The target was a bacterial HicB family antitoxin from a type II toxin-antitoxin system.

Target sequence: MNKVPQLTAVIEREGDSYVSTCQELDIVSQGDTVEGARENLVEAVEGFLEVASQSEIRRRLKKET

Starting nanobody (VHH) binder: EVQLVESGGGLVQPGGSLTLSCAASGFTISNSLSAWYRQAPGKKRELVAGIDSDGDINYMDSVKGRFTISRDNAKNSVYLQMNSLRAEDTAVYYCATLHRRSSSPRRPLYNVRLWGQGTLVTVSS

Co-folded model of the target and the binder:
Amino acid sequence: MNKVPQLTAVIEREGDSYVSTCQELDIVSQGDTVEGARENLVEAVEGFLEVASQSEIRRRLKKET
Amino acid sequence: EVQLVESGGGLVQPGGSLTLSCAASGFTISNSLSAWYRQAPGKKRELVAGIDSDGDINYMDSVKGRFTISRDNAKNSVYLQMNSLRAEDTAVYYCATLHRRSSSPRRPLYNVRLWGQGTLVTVSS
């Protein structure tokens, strides 16, 4: 299934943890390590794609006008 | 503290009904995608029913017509009405949410996928 062109992960340190963000889908996660934050973000994106309607997916992928 | 608490599980006869409840605290459920998953012993967790932030609902094929997901924003809760239960519905049922990052950078919500502790549903054959 062709869901999206490309998704990116931005990982930033915040205090003693890391925050991971998928800006295209507006999804945020975190972890105690860079790898943990990335893995948690992947799980969150997969969960989102399981539940969300195509209309919500399109809206988040910047189809806003 | 941010958490989800499931309740309503139990032992029921085939053909019976149960209502599962999932109460959210520390965040507002209306801003989240919510879902019920289940996991039988030795099996992978599977999506049972989901409701997205727009209120659009999906169900797995085997429960469609038997289960109904709903969200009550006033009670900050998600429900799963299970009717016509079968032995294969026996599993631990988990409530999960996926909520958006807050627009406030000082207090973002860091746990995008939040899971409850699970509630056991046993359908005795």
């Amino acid at each position: 299934m062709n869901k999206v062109p490309q998704l990116t992960a931005v990982i930033e340190r915040e205090g003693d943890s890391y925050v991971s963000t998928c800006q295209e889908l507006d999804i945020v996660s975190q972890g105690d390590t860079v790898e943990g934050a990335r893995e948690n973000l992947v799980e969150a994106v997969e969960g989102f794609l399981e539940v969300a309607s195509q209309s919500e997916i399109r809206r988040r992928l910047k189809k806003e006008t | 503290e941010v958490q989800l608490v499931e309740s309503g599980g139990g032992l029921v006869q085939p053909g019976g009904s149960l209502t599962l409840s999932c109460a959210a605290s520390g965040f507002t459920i209306s801003n989240s995608l919510s879902a019920w998953y289940r996991q039988a012993p030795g099996k992978k967790r599977e999506l049972v029913a989901g409701i997205d932030s727009d209120g659009d609902i999906n169900y797995m094929d085997s429960v469609k017509g038997r289960f109904t997901i709903s969200r009550d924003n006033a009670k900050n809760s998600v429900y799963l009405q299970m009717n016509s239960l079968r032995a294969e519905d026996t599993a631990v049922y988990y409530c999960a949410t996926l909520h958006r990052r807050s627009s406030s950078p000082r207090r973002p919500l860091y746990n995008v996928r939040l899971w409850g502790q699970g509630t056991l549903v046993t359908v005795s054959s």

All structures and binding outcomes here were computed, and none was measured.

## Candidate 1

The binder replacements were D to K at position 54 (CDR2) and N to R at position 111 (CDR3). D54 had formed a salt bridge with target R59 while sitting near the like-charged E56; N111 had no steady partner. Against the reference, initially the starting design, this variant lost on predicted affinity and was dropped. It could not be placed reliably, so blaming the removal of that salt bridge was only a guess.

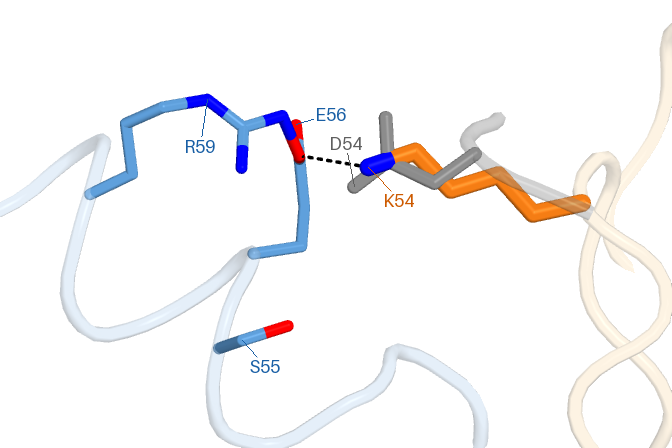
D to K at binder position 54, old side chain gray and new orange, with target S55, E56 and R59 in blue. In every panel, a dashed line is a polar contact in that particular model; the text goes by what most predictions agree on, which may be fewer bonds.

## Candidate 2

The binder went from L to F at position 33 (CDR1) and R to N at position 113 (CDR3). L33 had rested against target F48, V51 and A52, and R113 against target E43 and G47. Given these replacements, the variant was expected to fall short of the reference in binding, and was discarded. Its pose was uncertain, but the ring may have crowded the hydrophobic patch, or asparagine lacked reach.

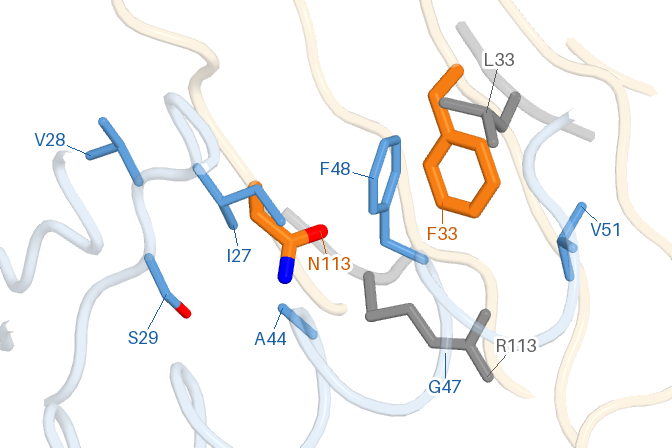
L to F at binder position 33 and R to N at 113, with target G47, F48 and V51.

## Candidate 3

CDR3 received P to R at position 108 and Y to N at position 110. P108 had grazed target E14, and Y110 had leaned on target Q30. The bottom line was improved predicted binding, making this the reference.

Binder R108 found no steady partner, while N110 packed against target V28. Binder N111 gained a hydrogen bond to the target D26 backbone, and framework L47 reached target V51. The loop may have settled better along the target strand, though neither replacement was tested alone.

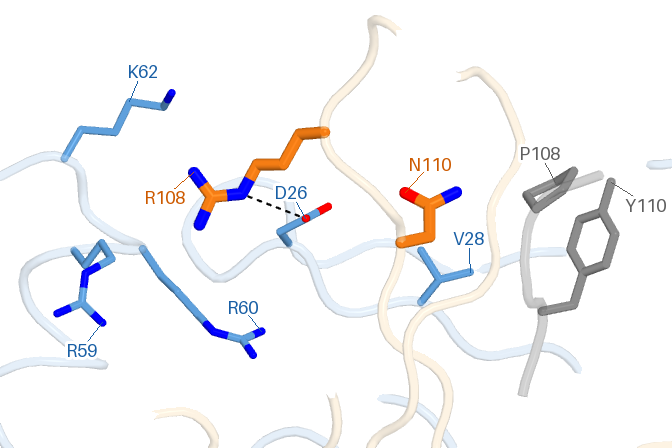
Y to N at binder position 110 and P to R at 108, old binder overlaid on the new pose, with target D26 and V28.

## Candidate 4

Next came A to L at binder position 35 (CDR1) and N to V at position 111. A35 had just reached target V51, while N111 had hydrogen-bonded to the backbones of target D26 and V28. In the model, the pair seemed to diminish affinity sharply, and the reference stayed. No dependable pose emerged. Leucine may have been too bulky, and valine offered no side-chain hydrogen bonding.

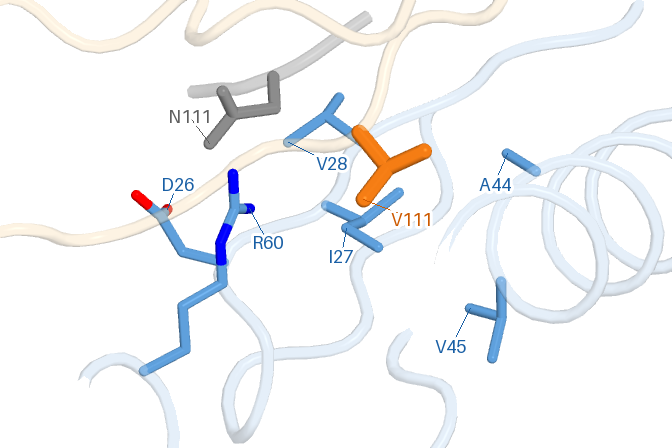
N to V at binder position 111, overlaid on the earlier pose, with target D26, I27 and V28.

## Candidate 5

This binder combined D to N at position 54, L to V at 98, V to I at 112 and R to P at 113. D54 had paired with target R59. In CDR3, L98 had contacted target I27 and F48, V112 had brushed target V28, and R113 had lain along target E43, A44 and G47, salt-bridging E43.

The set was predicted to leave the binder less able to bind, and was not kept. Without a trustworthy structure the cause stayed open, although removing two salt-bridging side chains was a plausible cost.

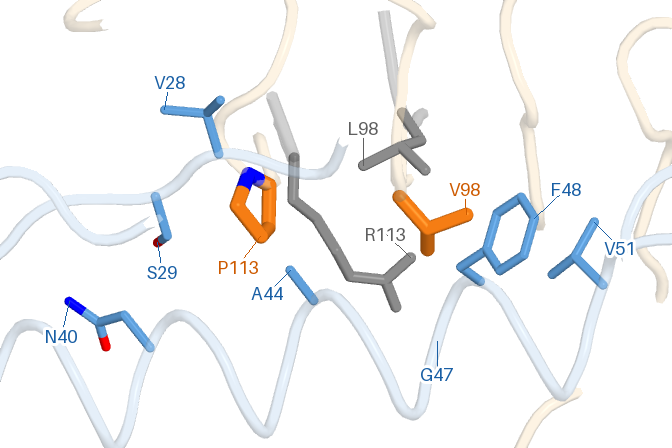
R to P at binder position 113 and L to V at 98, with target A44, G47 and F48.

## Candidate 6

The binder changed from D to Y at position 56 (CDR2) and, in CDR3, R to S at 101, N to T at 111 and V to K at 112. D56 had hydrogen-bonded to target S53, and N111 to the backbones of target D26 and V28. Binder R101 and V112 had made little or no contact. Against the reference, this variant won on computed affinity and replaced it.

Y56 lay against target S53 and S55. T111 kept the backbone pairing with target V28, added hydrogen bonds to V28 and S29, and packed against I27 and A44. Binder S101 and K112 had no steady partners, while R113 gained a salt bridge to target E50. Threonine, with both a hydroxyl and a methyl, plausibly suited this junction of strand and helix, but its contribution was not isolated.

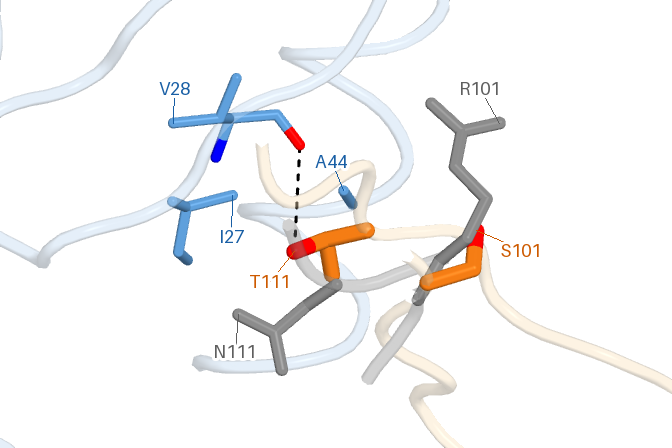
N to T at binder position 111 and R to S at 101, old binder overlaid on the new pose, with target I27, V28 and A44.

## Candidate 7

The replacements were G to L at binder position 50 (CDR2) and L to W at position 109 (CDR3). The old residues had lightly touched target V51 and V28, respectively. With both changes, the variant was expected to fall far short of the reference in binding, and was dropped. Its placement was unreliable; either larger side chain may have lacked room.

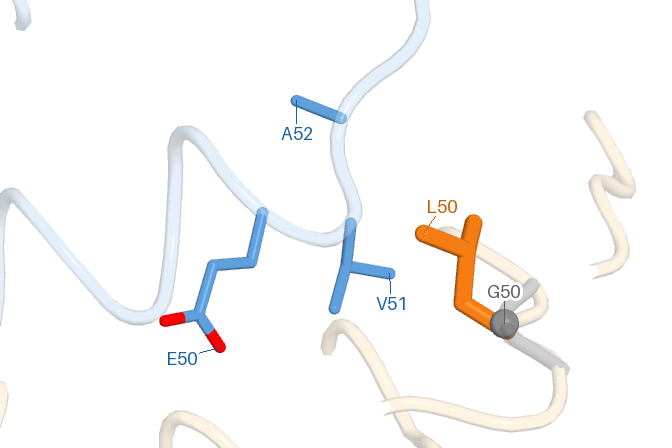
G to L at binder position 50, overlaid on the earlier pose, with target E50, V51 and A52.

## Candidate 8

CDR2 received G to W at position 50 and I to M at position 51, where both old residues had skimmed target V51. The upshot was much poorer predicted binding, so the reference held. No clear pose was available, but a second setback involving binder G50 suggested a need to stay small there.

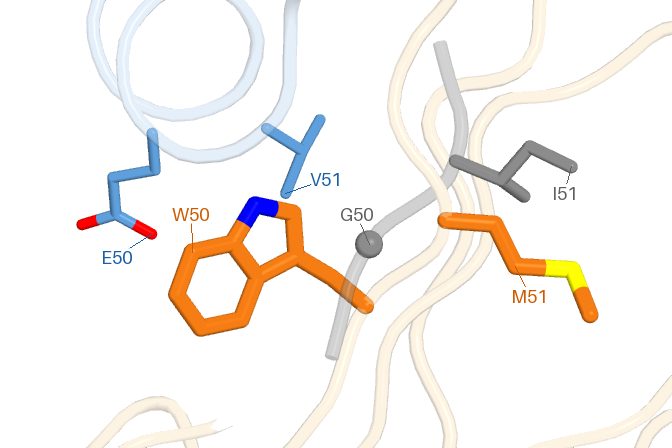
G to W at binder position 50 and I to M at 51, with target E50 and V51.

## Candidate 9

This binder carried D to E at position 52 (CDR2) and N to I at position 110. D52 had hydrogen-bonded to target S53 while pressing against the like-charged E56, and N110 had contacted target Q30. The pair seemed to enhance modelled affinity and was carried forward.

E52 kept a bond to the target S53 backbone and packed against A52, while I110 spanned target V28, S29 and Q30. Binder R113 added a salt bridge to target E46. Less repulsion and broader packing probably outweighed the hydrogen bonds lost between binder S53 and target E56.

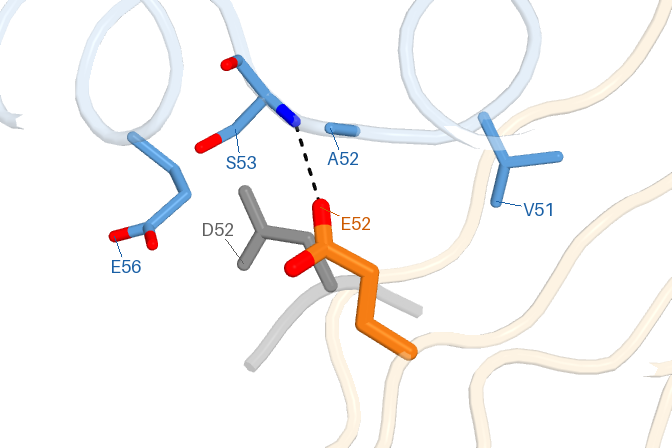
D to E at binder position 52, with target A52, S53 and E56.

## Candidate 10

CDR2 went from E to R at position 52 and N to R at position 58. E52 had engaged target A52 and S53, and N58 had hydrogen-bonded to the target E50 backbone. The changes were predicted to leave the binder about as able to bind, and the reference stayed.

Both arginines touched target V51. R52 salt-bridged target E56, and R58 bonded to the target A52 backbone. These gains may only have offset the old bonds and the lost contact between binder L33 and target F48.

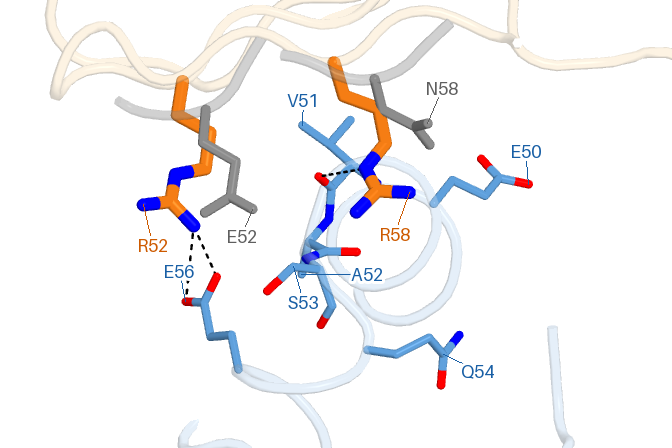
N to R at binder position 58 and E to R at 52, with target V51, A52 and E56.

## Candidate 11

The CDR3 replacements were P to G at position 105 and R to I at position 106. P105 had grazed target E14, with which R106 had formed a salt bridge. Against the reference, the variant won on predicted affinity and took its place.

I106 settled onto target V19 and Q30, while G105 still made little contact. Binder R108 switched its salt bridge from target E14 to D26, and binder K112 gained a hydrogen bond to target Q30. Nonpolar packing apparently suited this sheet surface, perhaps helped by glycine's flexibility.

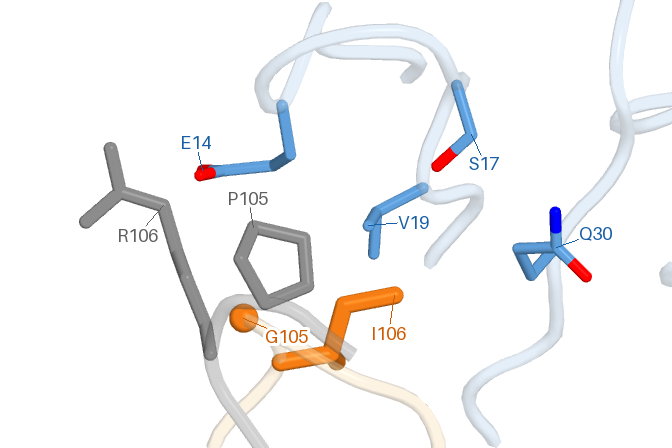
R to I at binder position 106 and P to G at 105, with target E14, V19 and Q30.

## Candidate 12

The binder received G to D at position 50 and E to I at position 52. G50 had brushed target V51, and E52 had contacted target A52 and the S53 backbone. Given this pair, binding was expected to fall far below that of the reference, which was retained.

D50 now pressed against target V51, likely an expensive place for a charge. I52 lost the hydrogen bond and scarcely reached the target, and binder T111 and K112 lost bonds to target S29 and Q30.

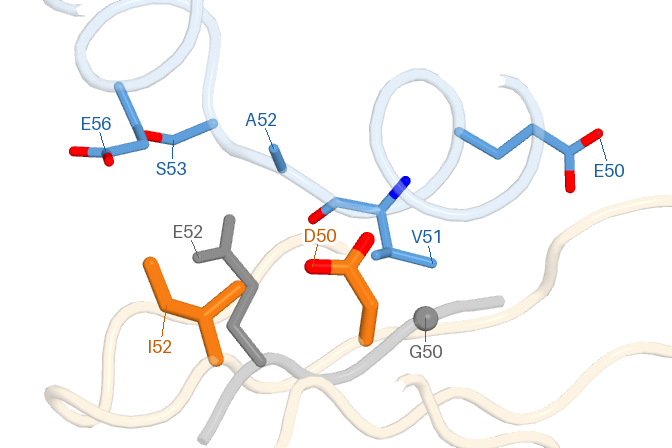
E to I at binder position 52 and G to D at 50, with target V51, A52 and S53.

## Candidate 13

This binder had E to D at position 52 and I to T at position 106. E52 had engaged target A52 and S53, and I106 had covered target V19 and Q30. The net result was poorer computed binding, so neither was kept.

D52 regained its earlier hydrogen bonding but again sat near target E56. T106 bonded to target E14 and still touched V19, but left Q30. Renewed repulsion, reduced packing or both could have been responsible.

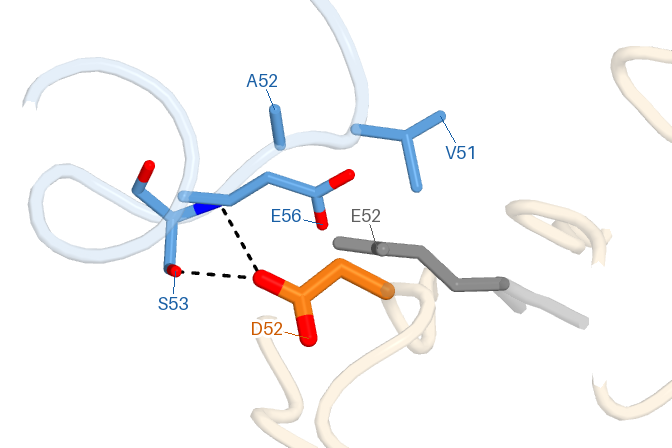
E to D at binder position 52, with target A52, S53 and E56.

## Candidate 14

The replacements were Y to R at binder position 56 and I to V at position 110. Y56 had rested on target A52 and S53, and I110 on target S29 and Q30. Together they seemed to diminish predicted affinity and were set aside.

R56 hydrogen-bonded to target S53 and S55, and V110 touched target V28 through Q30, but binder K112 lost its bond to Q30. The new polar contacts perhaps failed to make up for the ring's packing.

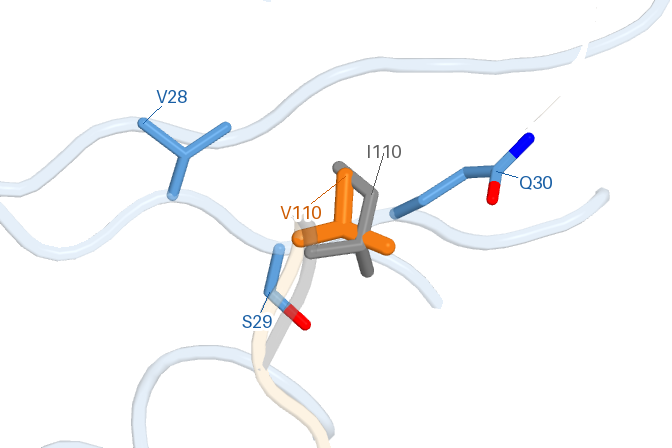
I to V at binder position 110, with target V28, S29 and Q30.

## Candidate 15

CDR3 changed from T to P at position 111 and K to N at position 112. T111 had bonded through its backbone to target V28 and S29 and touched A44; K112 had engaged target Q30 and N40. The pair was predicted to leave the binder far less able to bind, and was rejected. The pose was unresolved, but proline, lacking a backbone NH, probably disrupted the strand pairing.

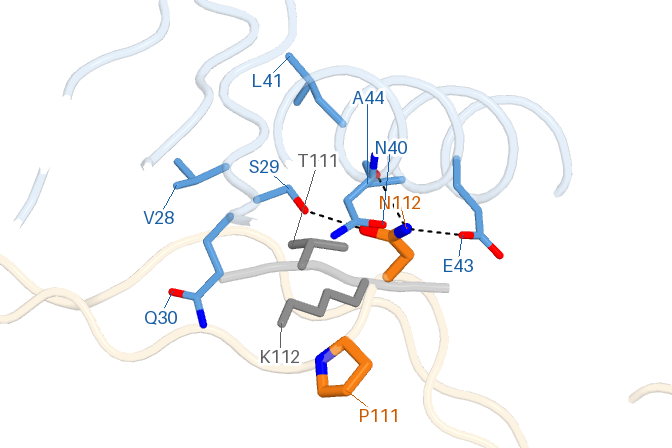
K to N at binder position 112 and T to P at 111, with target V28, S29, Q30 and N40.

## Candidate 16

Here I to V at binder position 110 came with R to K at position 113. I110 had covered target S29 and Q30, while R113 had touched target G47 and salt-bridged E43, E46 and E50. Against the reference, the variant lost on modelled affinity.

K113 merely packed against target E43, suggesting that lysine could not replace arginine's broad guanidinium group. Valine may have shared the blame, since both candidates carrying it lost the bond from binder K112 to target Q30.

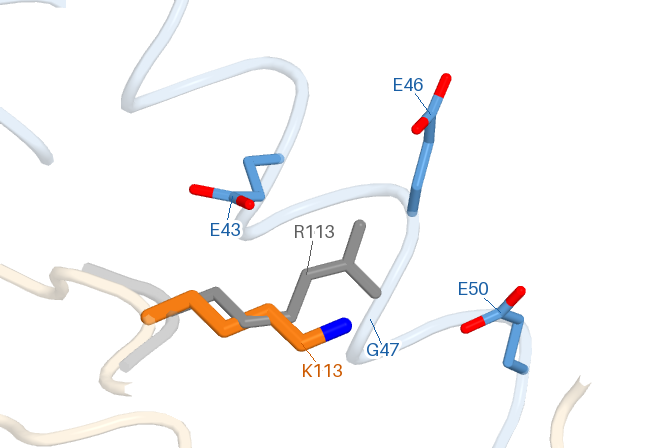
R to K at binder position 113, with target E43, E46 and E50.

## What the predictions favored

Candidate 11 was best overall, with a confidently modelled interface and far better predicted binding than the start. It accumulated the replacements from candidates 3, 6, 9 and 11.

Final sequence: EVQLVESGGGLVQPGGSLTLSCAASGFTISNSLSAWYRQAPGKKRELVAGIESDGYINYMDSVKGRFTISRDNAKNSVYLQMNSLRAEDTAVYYCATLHRSSSSGIRRLITKRLWGQGTLVTVSS

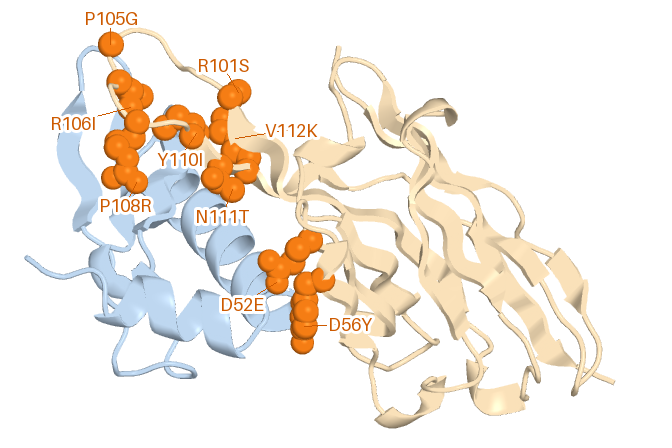
The final complex, target pale blue and binder pale orange, with side chains that differ from the start as orange spheres.

Along the target strands, the predictions favored isoleucine at binder positions 106 and 110, threonine at 111 with its backbone paired to target V28, and R108 and K112 reaching target D26 and Q30. On the helix, they favored binder R113 among the glutamates and retained binder L33 and L98 against target F48. Near target A52 and S53, they favored binder Y56 and a long polar residue at 52, either glutamate or, alongside R58, arginine.

Because replacements always came in groups, the cautions remained inferences: avoid enlarging binder G50, placing proline at 111, shortening I110 or R113, or holding an acid close to target E56.